A glutamate sits on the last helix of the target, its charge just a turn away from a hydrophobic leucine and valine. It belongs to a mostly helical site on the TetR transcriptional regulator CgmR-like C-terminal domain-containing protein of Collimonas pratensis. The binder was an antibody Fv. All structures and binding effects here were computed rather than measured, and may be mistaken.

Target sequence: MVVAMIDDMFEHTRSLVEQAIKMEKDVPNTILRSMVRLTADVSGRMKDFSQGLFQSAVAEEPRVIEPFSQFYGDYWAKIVEEAQDPVRALMIWTSVEGLILLDSYKPPPYTHEQRNALVELLLVEATHA

Starting design: VH: QVQLLESGAVLARPGTSVKISCKASGFVFTAFYLHWVKQRPGQGLEWIGGNLPYNNNQMYDPKFQGRVTITADTSTSTVFMELSSLRSEDTAVYYCARGFEVPTGYWGQGTLVTVSS VL: DIQMTQSPSSLSASVGDRVTITCKASQDIVDFLSWYQQKPEKAPKSLIYYAYNLEDGVPSRFSGSGSGTDYTLTISSLQPEDFATYYCLQEFDLPFTFGGGTKVEIK

Predicted structure:
Amino acid sequence: MVVAMIDDMFEHTRSLVEQAIKMEKDVPNTILRSMVRLTADVSGRMKDFSQGLFQSAVAEEPRVIEPFSQFYGDYWAKIVEEAQDPVRALMIWTSVEGLILLDSYKPPPYTHEQRNALVELLLVEATHA
Amino acid sequence: QVQLLESGAVLARPGTSVKISCKASGFVFTAFYLHWVKQRPGQGLEWIGGNLPYNNNQMYDPKFQGRVTITADTSTSTVFMELSSLRSEDTAVYYCARGFEVPTGYWGQGTLVTVSS
Amino acid sequence: DIQMTQSPSSLSASVGDRVTITCKASQDIVDFLSWYQQKPEKAPKSLIYYAYNLEDGVPSRFSGSGSGTDYTLTISSLQPEDFATYYCLQEFDLPFTFGGGTKVEIK
């Protein structure tokens, strides 16, 4: 059940990313830009999902991480190949993942305004990466 | 703080062209799509097109194709819309807007274009 | 073109009422839908992006829901400042298209 739920989340996110890429003709780092733009949607879909319950599920069933590994494997190599500076791309990607994780805290450690400012900065970094 | 400041109202004759502007401030201009939206008096909103200033990546509604050009000048942080072969139905308020994407969409105050003989 | 059918075209409601506005797309738009509020003689104001997410400064009485082709804007307890026209926009495929609008009036 948890593995299937995570698979569904990543397939939805994949659909959103692929549509965003379709619309950005010849724009650099489109995958990375799309990941930054989608953080709020991903966080919203996860708000009823306890991170503590998820981490306990991973400890009991190691296969729970397989959807994560597949999703990252499918996109990470493409993002790094696209980037002029792969380390900068990794910084942006890890910041996206950090946002999604920290959004699940009650309360998150940042204000809504700080979060929005970070997303704007990440879009700038991804555009010029 | 984000601002989109549009150029002033225009009175034009049918068959001529108009070029209106939207000056952006408070954000990195090149990284965000800027769009133009049309609203005829008493009518709804209609998307015209957009531009990503980083590489002048343009997108248009086919209904305006051939009559509209949306360009950006990164040195002034200004997006332009040029509409040619003006008709009476082009009488409308034209809004510029920063991206319908996250996190926050911003709108200009609108530019009234009046096309009359 | 993706057709956006917004309903109702107008409604009358009292302060405190729960108001529901719907947009139906002619095809799956995969949550690429946003909501806007417009008062007379004013520019539109962004309310919700990616179907569910409130813009900065938008009161929590506003919420978005739905998926696929059917999306809903809900105002849980209508306030005097909420009397306006509301629009949805799909950003799934070009050209981007607005719904026809819903005018919310005081009863």

HC and LC mark the binder's heavy and light chains, and numbering is sequential along each chain.

## HC Tyr54 to Phe and HC Pro103 to His

Carrying HC Tyr54 to Phe and HC Pro103 to His, the binder formed a stronger predicted interaction than the starting design. HC Phe54 lay against target Pro28, Thr127 and His128, as the tyrosine had. HC His103 kept the proline's contact with target Asn116 and added packing and a hydrogen bond to target Glu120. Since the edits came together, neither could take the credit alone. Both were carried forward.

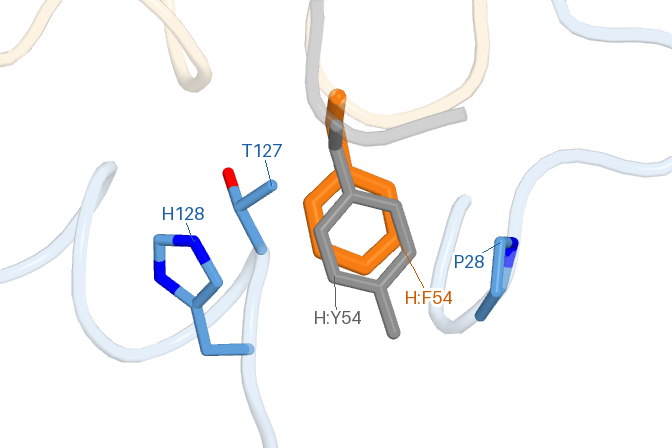
HC Tyr54 to Phe beside target Pro28, Thr127 and His128, with the old side chain gray, the new one orange and target residues blue. Only one of the repeated predictions is pictured each time, with dashes for its possible hydrogen bonds; the text counts only contacts that most of the models share.

## LC Phe32 to Pro

With LC Phe32 to Pro, the binder was predicted to bind more tightly. Either residue touched target Leu16, but now LC Val30 also met target His12 and Leu16, and LC Asp31 hydrogen-bonded to that histidine. Proline restricts the backbone and may have settled CDR-L1 against this helix. The edit was kept.

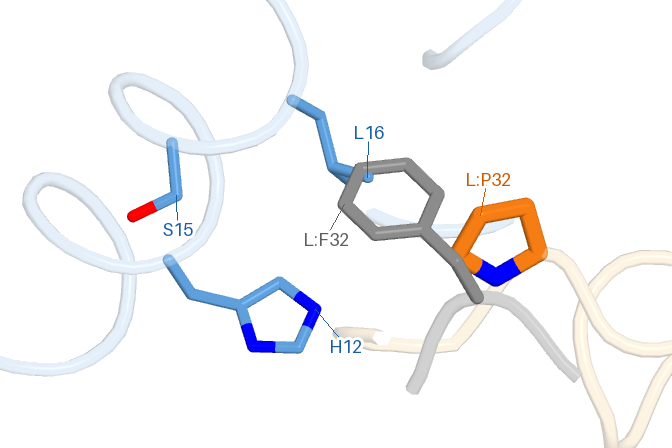
LC Phe32 to Pro, with target His12, Ser15 and Leu16.

## LC Tyr52 to His

After LC Tyr52 to His, computed affinity was level with the best design so far. The tyrosine had only grazed target Asp41 and Arg45, and histidine made no lasting contact, so there was probably little to lose. Tyrosine stayed.

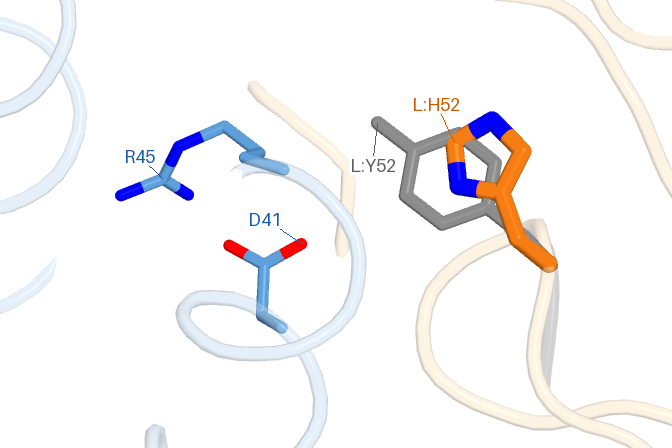
LC Tyr52 to His, with target Asp41 and Arg45.

## HC Phe27 to His

As for HC Phe27 to His, the variant ended up binding about as well as before in the model. A glancing contact with target Glu120 disappeared, suggesting that it had contributed little. The edit was not kept.

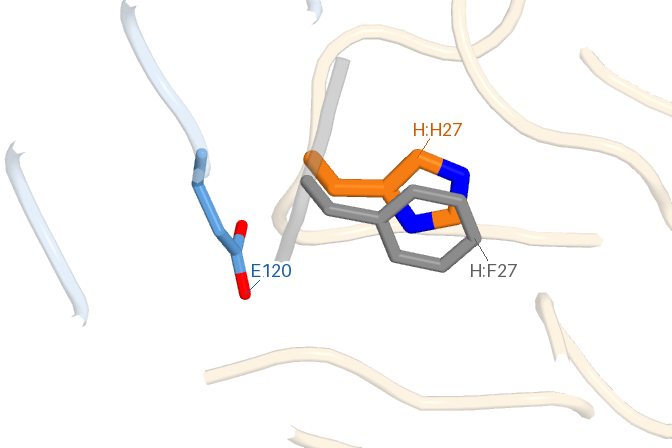
HC Phe27 to His, with target Glu120.

## HC Asn55 to Tyr

The predicted effect of HC Asn55 to Tyr on binding was neutral. Asparagine had hydrogen-bonded to the backbone of target Asp26. Tyrosine bonded instead to the backbone of target Thr127 and rested on target Val27 and Pro28, while HC Phe54 lost touch with that proline. It looked like an even trade, and asparagine stayed.

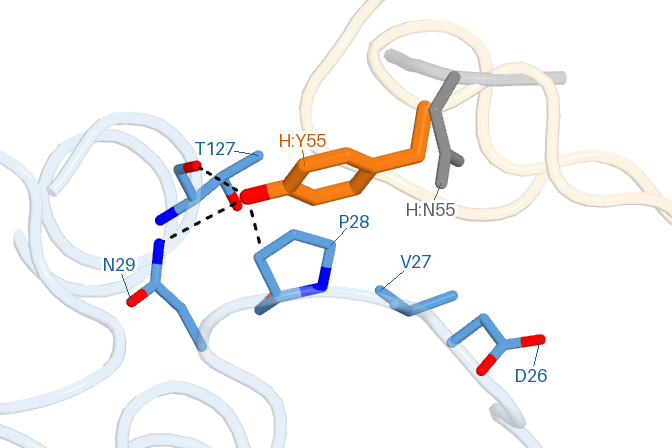
HC Asn55 to Tyr, with target Asp26, Val27, Pro28 and Thr127.

## LC Val30 to Phe

Carrying LC Val30 to Phe, the binder made a stronger modelled interaction than the best design so far. Valine had touched target His12 and Leu16. Phenylalanine held both, reached target Ser15 and added a backbone hydrogen bond to target His12, although LC Asp31 lost its own bond to that histidine. The larger ring probably covered the helix face more fully. This edit was carried forward.

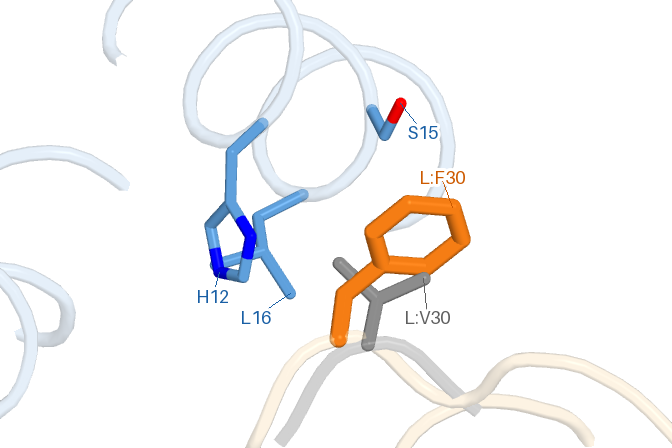
LC Val30 to Phe, with target His12, Ser15 and Leu16.

## HC Leu52 to Asn

With HC Leu52 to Asn, the binder was predicted to bind far less tightly. Leucine had nestled against target Val27 and Arg33, whereas the polar asparagine merely brushed target Glu24 and Val27. HC Ala31 also lost its backbone hydrogen bond to target Arg33 and its contact with target Val124. New hydrogen bonds elsewhere apparently could not replace the hydrophobic fit, and leucine stayed.

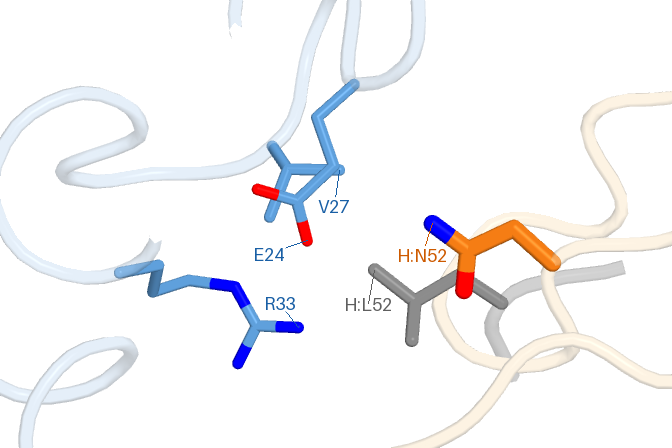
HC Leu52 to Asn, with target Glu24, Val27 and Arg33.

## LC Tyr50 to Glu

After LC Tyr50 to Glu, the variant showed a large loss in computed affinity. Tyrosine had lain against target Asp41, and glutamate brought a negative charge up to that same acid, making repulsion the likely cause. The salt bridge from HC Glu101 to target Arg33 went too, along with other CDR-H3 contacts. The edit was dropped.

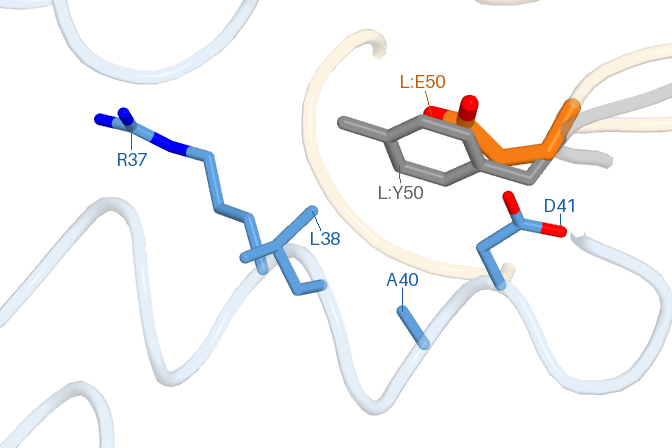
LC Tyr50 to Glu, with target Arg37, Leu38, Ala40 and Asp41.

## HC Arg98 to Gln

The predicted effect of HC Arg98 to Gln on binding was severely detrimental. Arginine had formed a salt bridge with target Glu120, which the shorter, neutral glutamine cannot reproduce. That loss was a plausible cause, but the variant could not be placed reliably on the target, so its contacts remained unknown. Arginine was retained.

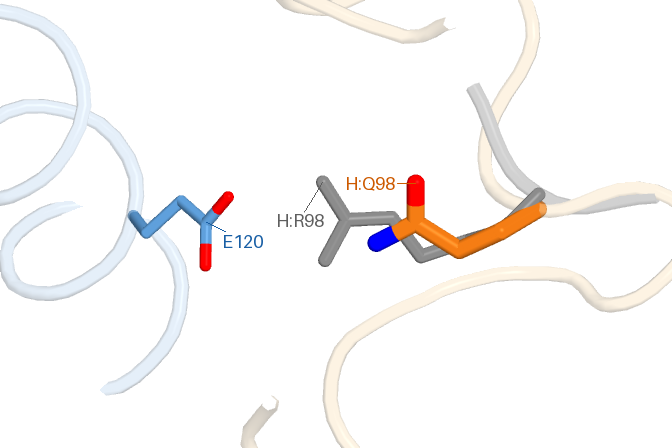
HC Arg98 to Gln near target Glu120, with the variant laid onto the earlier design's pose.

## HC Asn57 to Gly

As for HC Asn57 to Gly, modelled binding came out about the same. Glycine gave up the asparagine's contact with target Val27, while LC Tyr50 and LC Asn53 gained contacts with target Ala40. The loss was presumably minor or offset, and the edit was left behind.

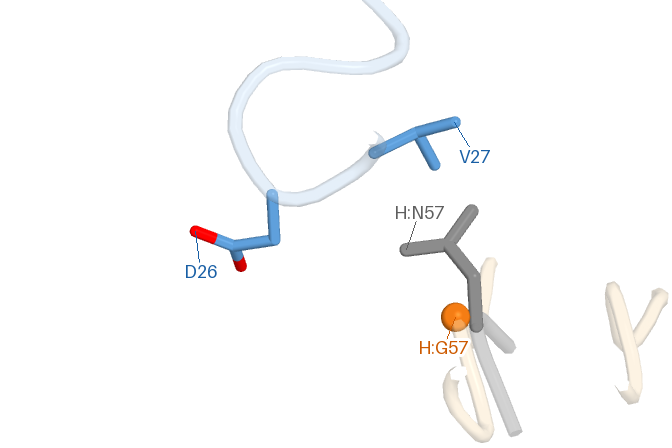
HC Asn57 to Gly, with target Asp26 and Val27.

## HC His103 to Arg

Carrying HC His103 to Arg, the binder matched the best design so far in predicted strength. Arginine still touched target Asn116 but lost the histidine's packing and hydrogen bond with target Glu120, and formed no salt bridge despite its charge. That hydrogen bond therefore seemed dispensable. Histidine stayed.

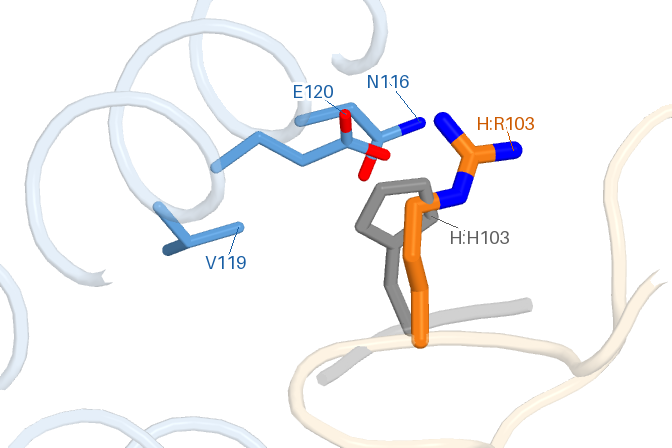
HC His103 to Arg, with target Asn116, Val119 and Glu120.

## LC Asp56 to Asn and LC Phe92 to Thr

With LC Asp56 to Asn and LC Phe92 to Thr, the binder was expected to bind much less tightly. The aspartate's hydrogen bonds to target His112 and Asn116 faded to marginal contacts. The phenylalanine had covered target Leu16 and Gln19, with a backbone hydrogen bond to the latter, but threonine only skimmed the glutamine. Either loss, or both, could have been responsible. Neither edit was kept.

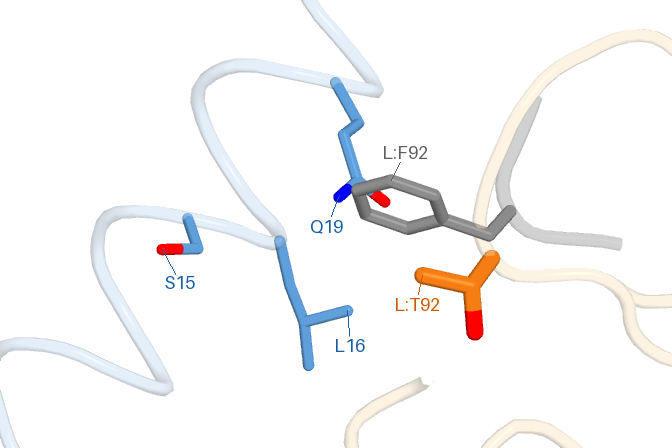
LC Phe92 to Thr, with target Ser15, Leu16 and Gln19.

## HC Tyr33 to Pro

After HC Tyr33 to Pro, computed affinity fell steeply. Tyrosine had both leaned on target Glu24 and hydrogen-bonded to it, whereas proline made only faint contact with target Arg33. Removing the ring and its hydroxyl probably accounted for the fall, though proline may also have strained the loop. Tyrosine was retained.

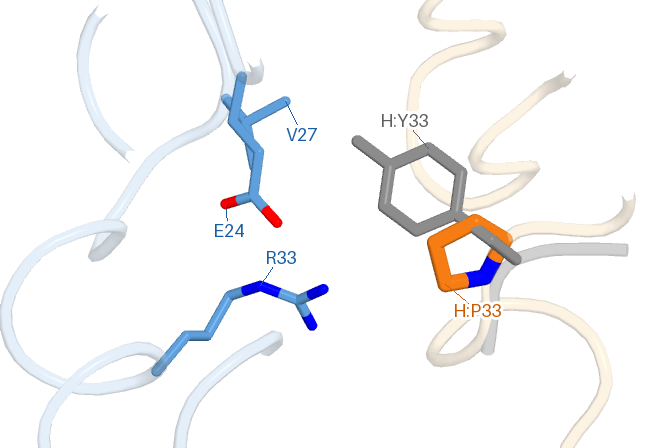
HC Tyr33 to Pro, with target Glu24, Val27 and Arg33.

## HC Phe54 to Asn

As for HC Phe54 to Asn, the variant was predicted to bind about as well as before. Asparagine kept the contact with target Thr127 but let go of target Pro28 and His128. With some packing gained elsewhere, an aromatic ring did not seem essential here. Phenylalanine stayed.

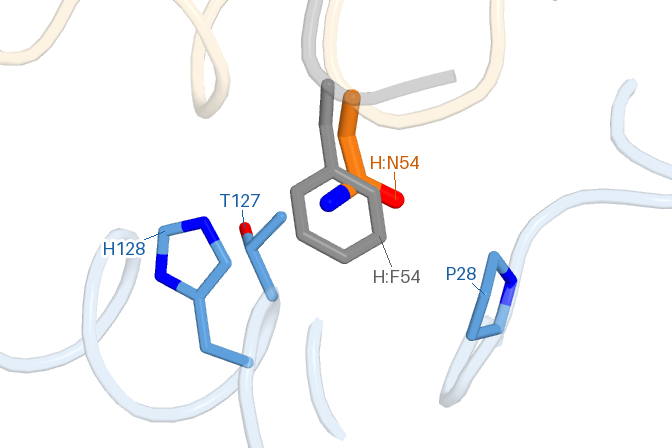
HC Phe54 to Asn, with target Pro28, Thr127 and His128.

## LC Asn53 to Phe

The modelled effect of LC Asn53 to Phe on binding was unfavorable. The ring extended the asparagine's contact with target Ala40 to target Asp41 and Gly44. However, LC Tyr49 came off that alanine, and HC Glu101 lost its salt bridge to target Arg33. The added bulk may have disturbed the wider fit, and the edit was dropped.

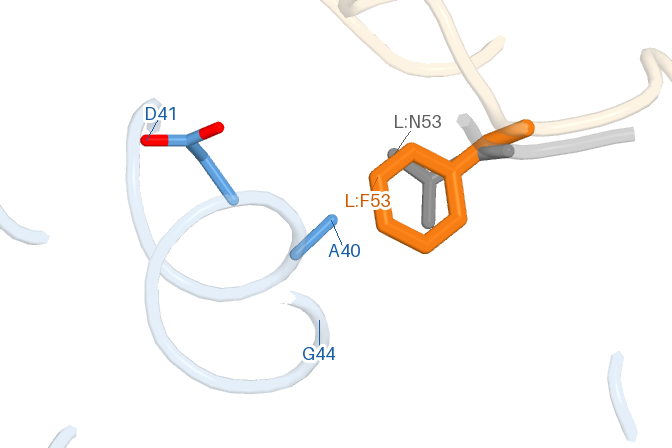
LC Asn53 to Phe, with target Ala40, Asp41 and Gly44.

## The final design

The best design overall combined HC Tyr54 to Phe, HC Pro103 to His, LC Phe32 to Pro and LC Val30 to Phe. It was predicted to bind far better than the start, with a confidently modelled interface.

Final design: VH: QVQLLESGAVLARPGTSVKISCKASGFVFTAFYLHWVKQRPGQGLEWIGGNLPFNNNQMYDPKFQGRVTITADTSTSTVFMELSSLRSEDTAVYYCARGFEVHTGYWGQGTLVTVSS VL: DIQMTQSPSSLSASVGDRVTITCKASQDIFDPLSWYQQKPEKAPKSLIYYAYNLEDGVPSRFSGSGSGTDYTLTISSLQPEDFATYYCLQEFDLPFTFGGGTKVEIK

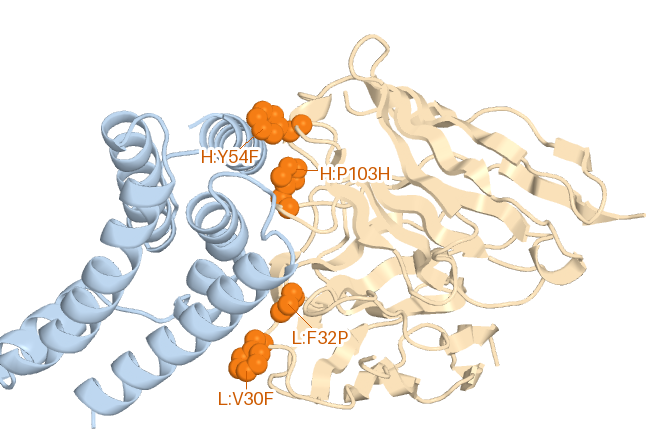
The whole final complex, with the target pale blue, the binder pale orange and side chains that differ from the start as orange spheres.

## What this target wants

On the heavy chain, the predictions favored a positive charge at HC 98 facing target Glu120, a hydrogen-bonding aromatic at HC 33 against target Glu24, and a hydrophobic side chain at HC 52 against target Val27 and Arg33. On the light chain, they favored a large ring at LC 30 and proline at LC 32, along the helix bearing target His12 and Leu16. They also favored keeping LC Asp56 and LC Phe92, though these were only changed together.

HC 27, 54, 55, 57 and 103 and LC 52 each tolerated a substitution without benefit. The predictions argued against an acid at LC 50 beside target Asp41, a bulky ring at LC 53, proline at HC 33, a small polar residue at HC 52 and removal of the charge at HC 98.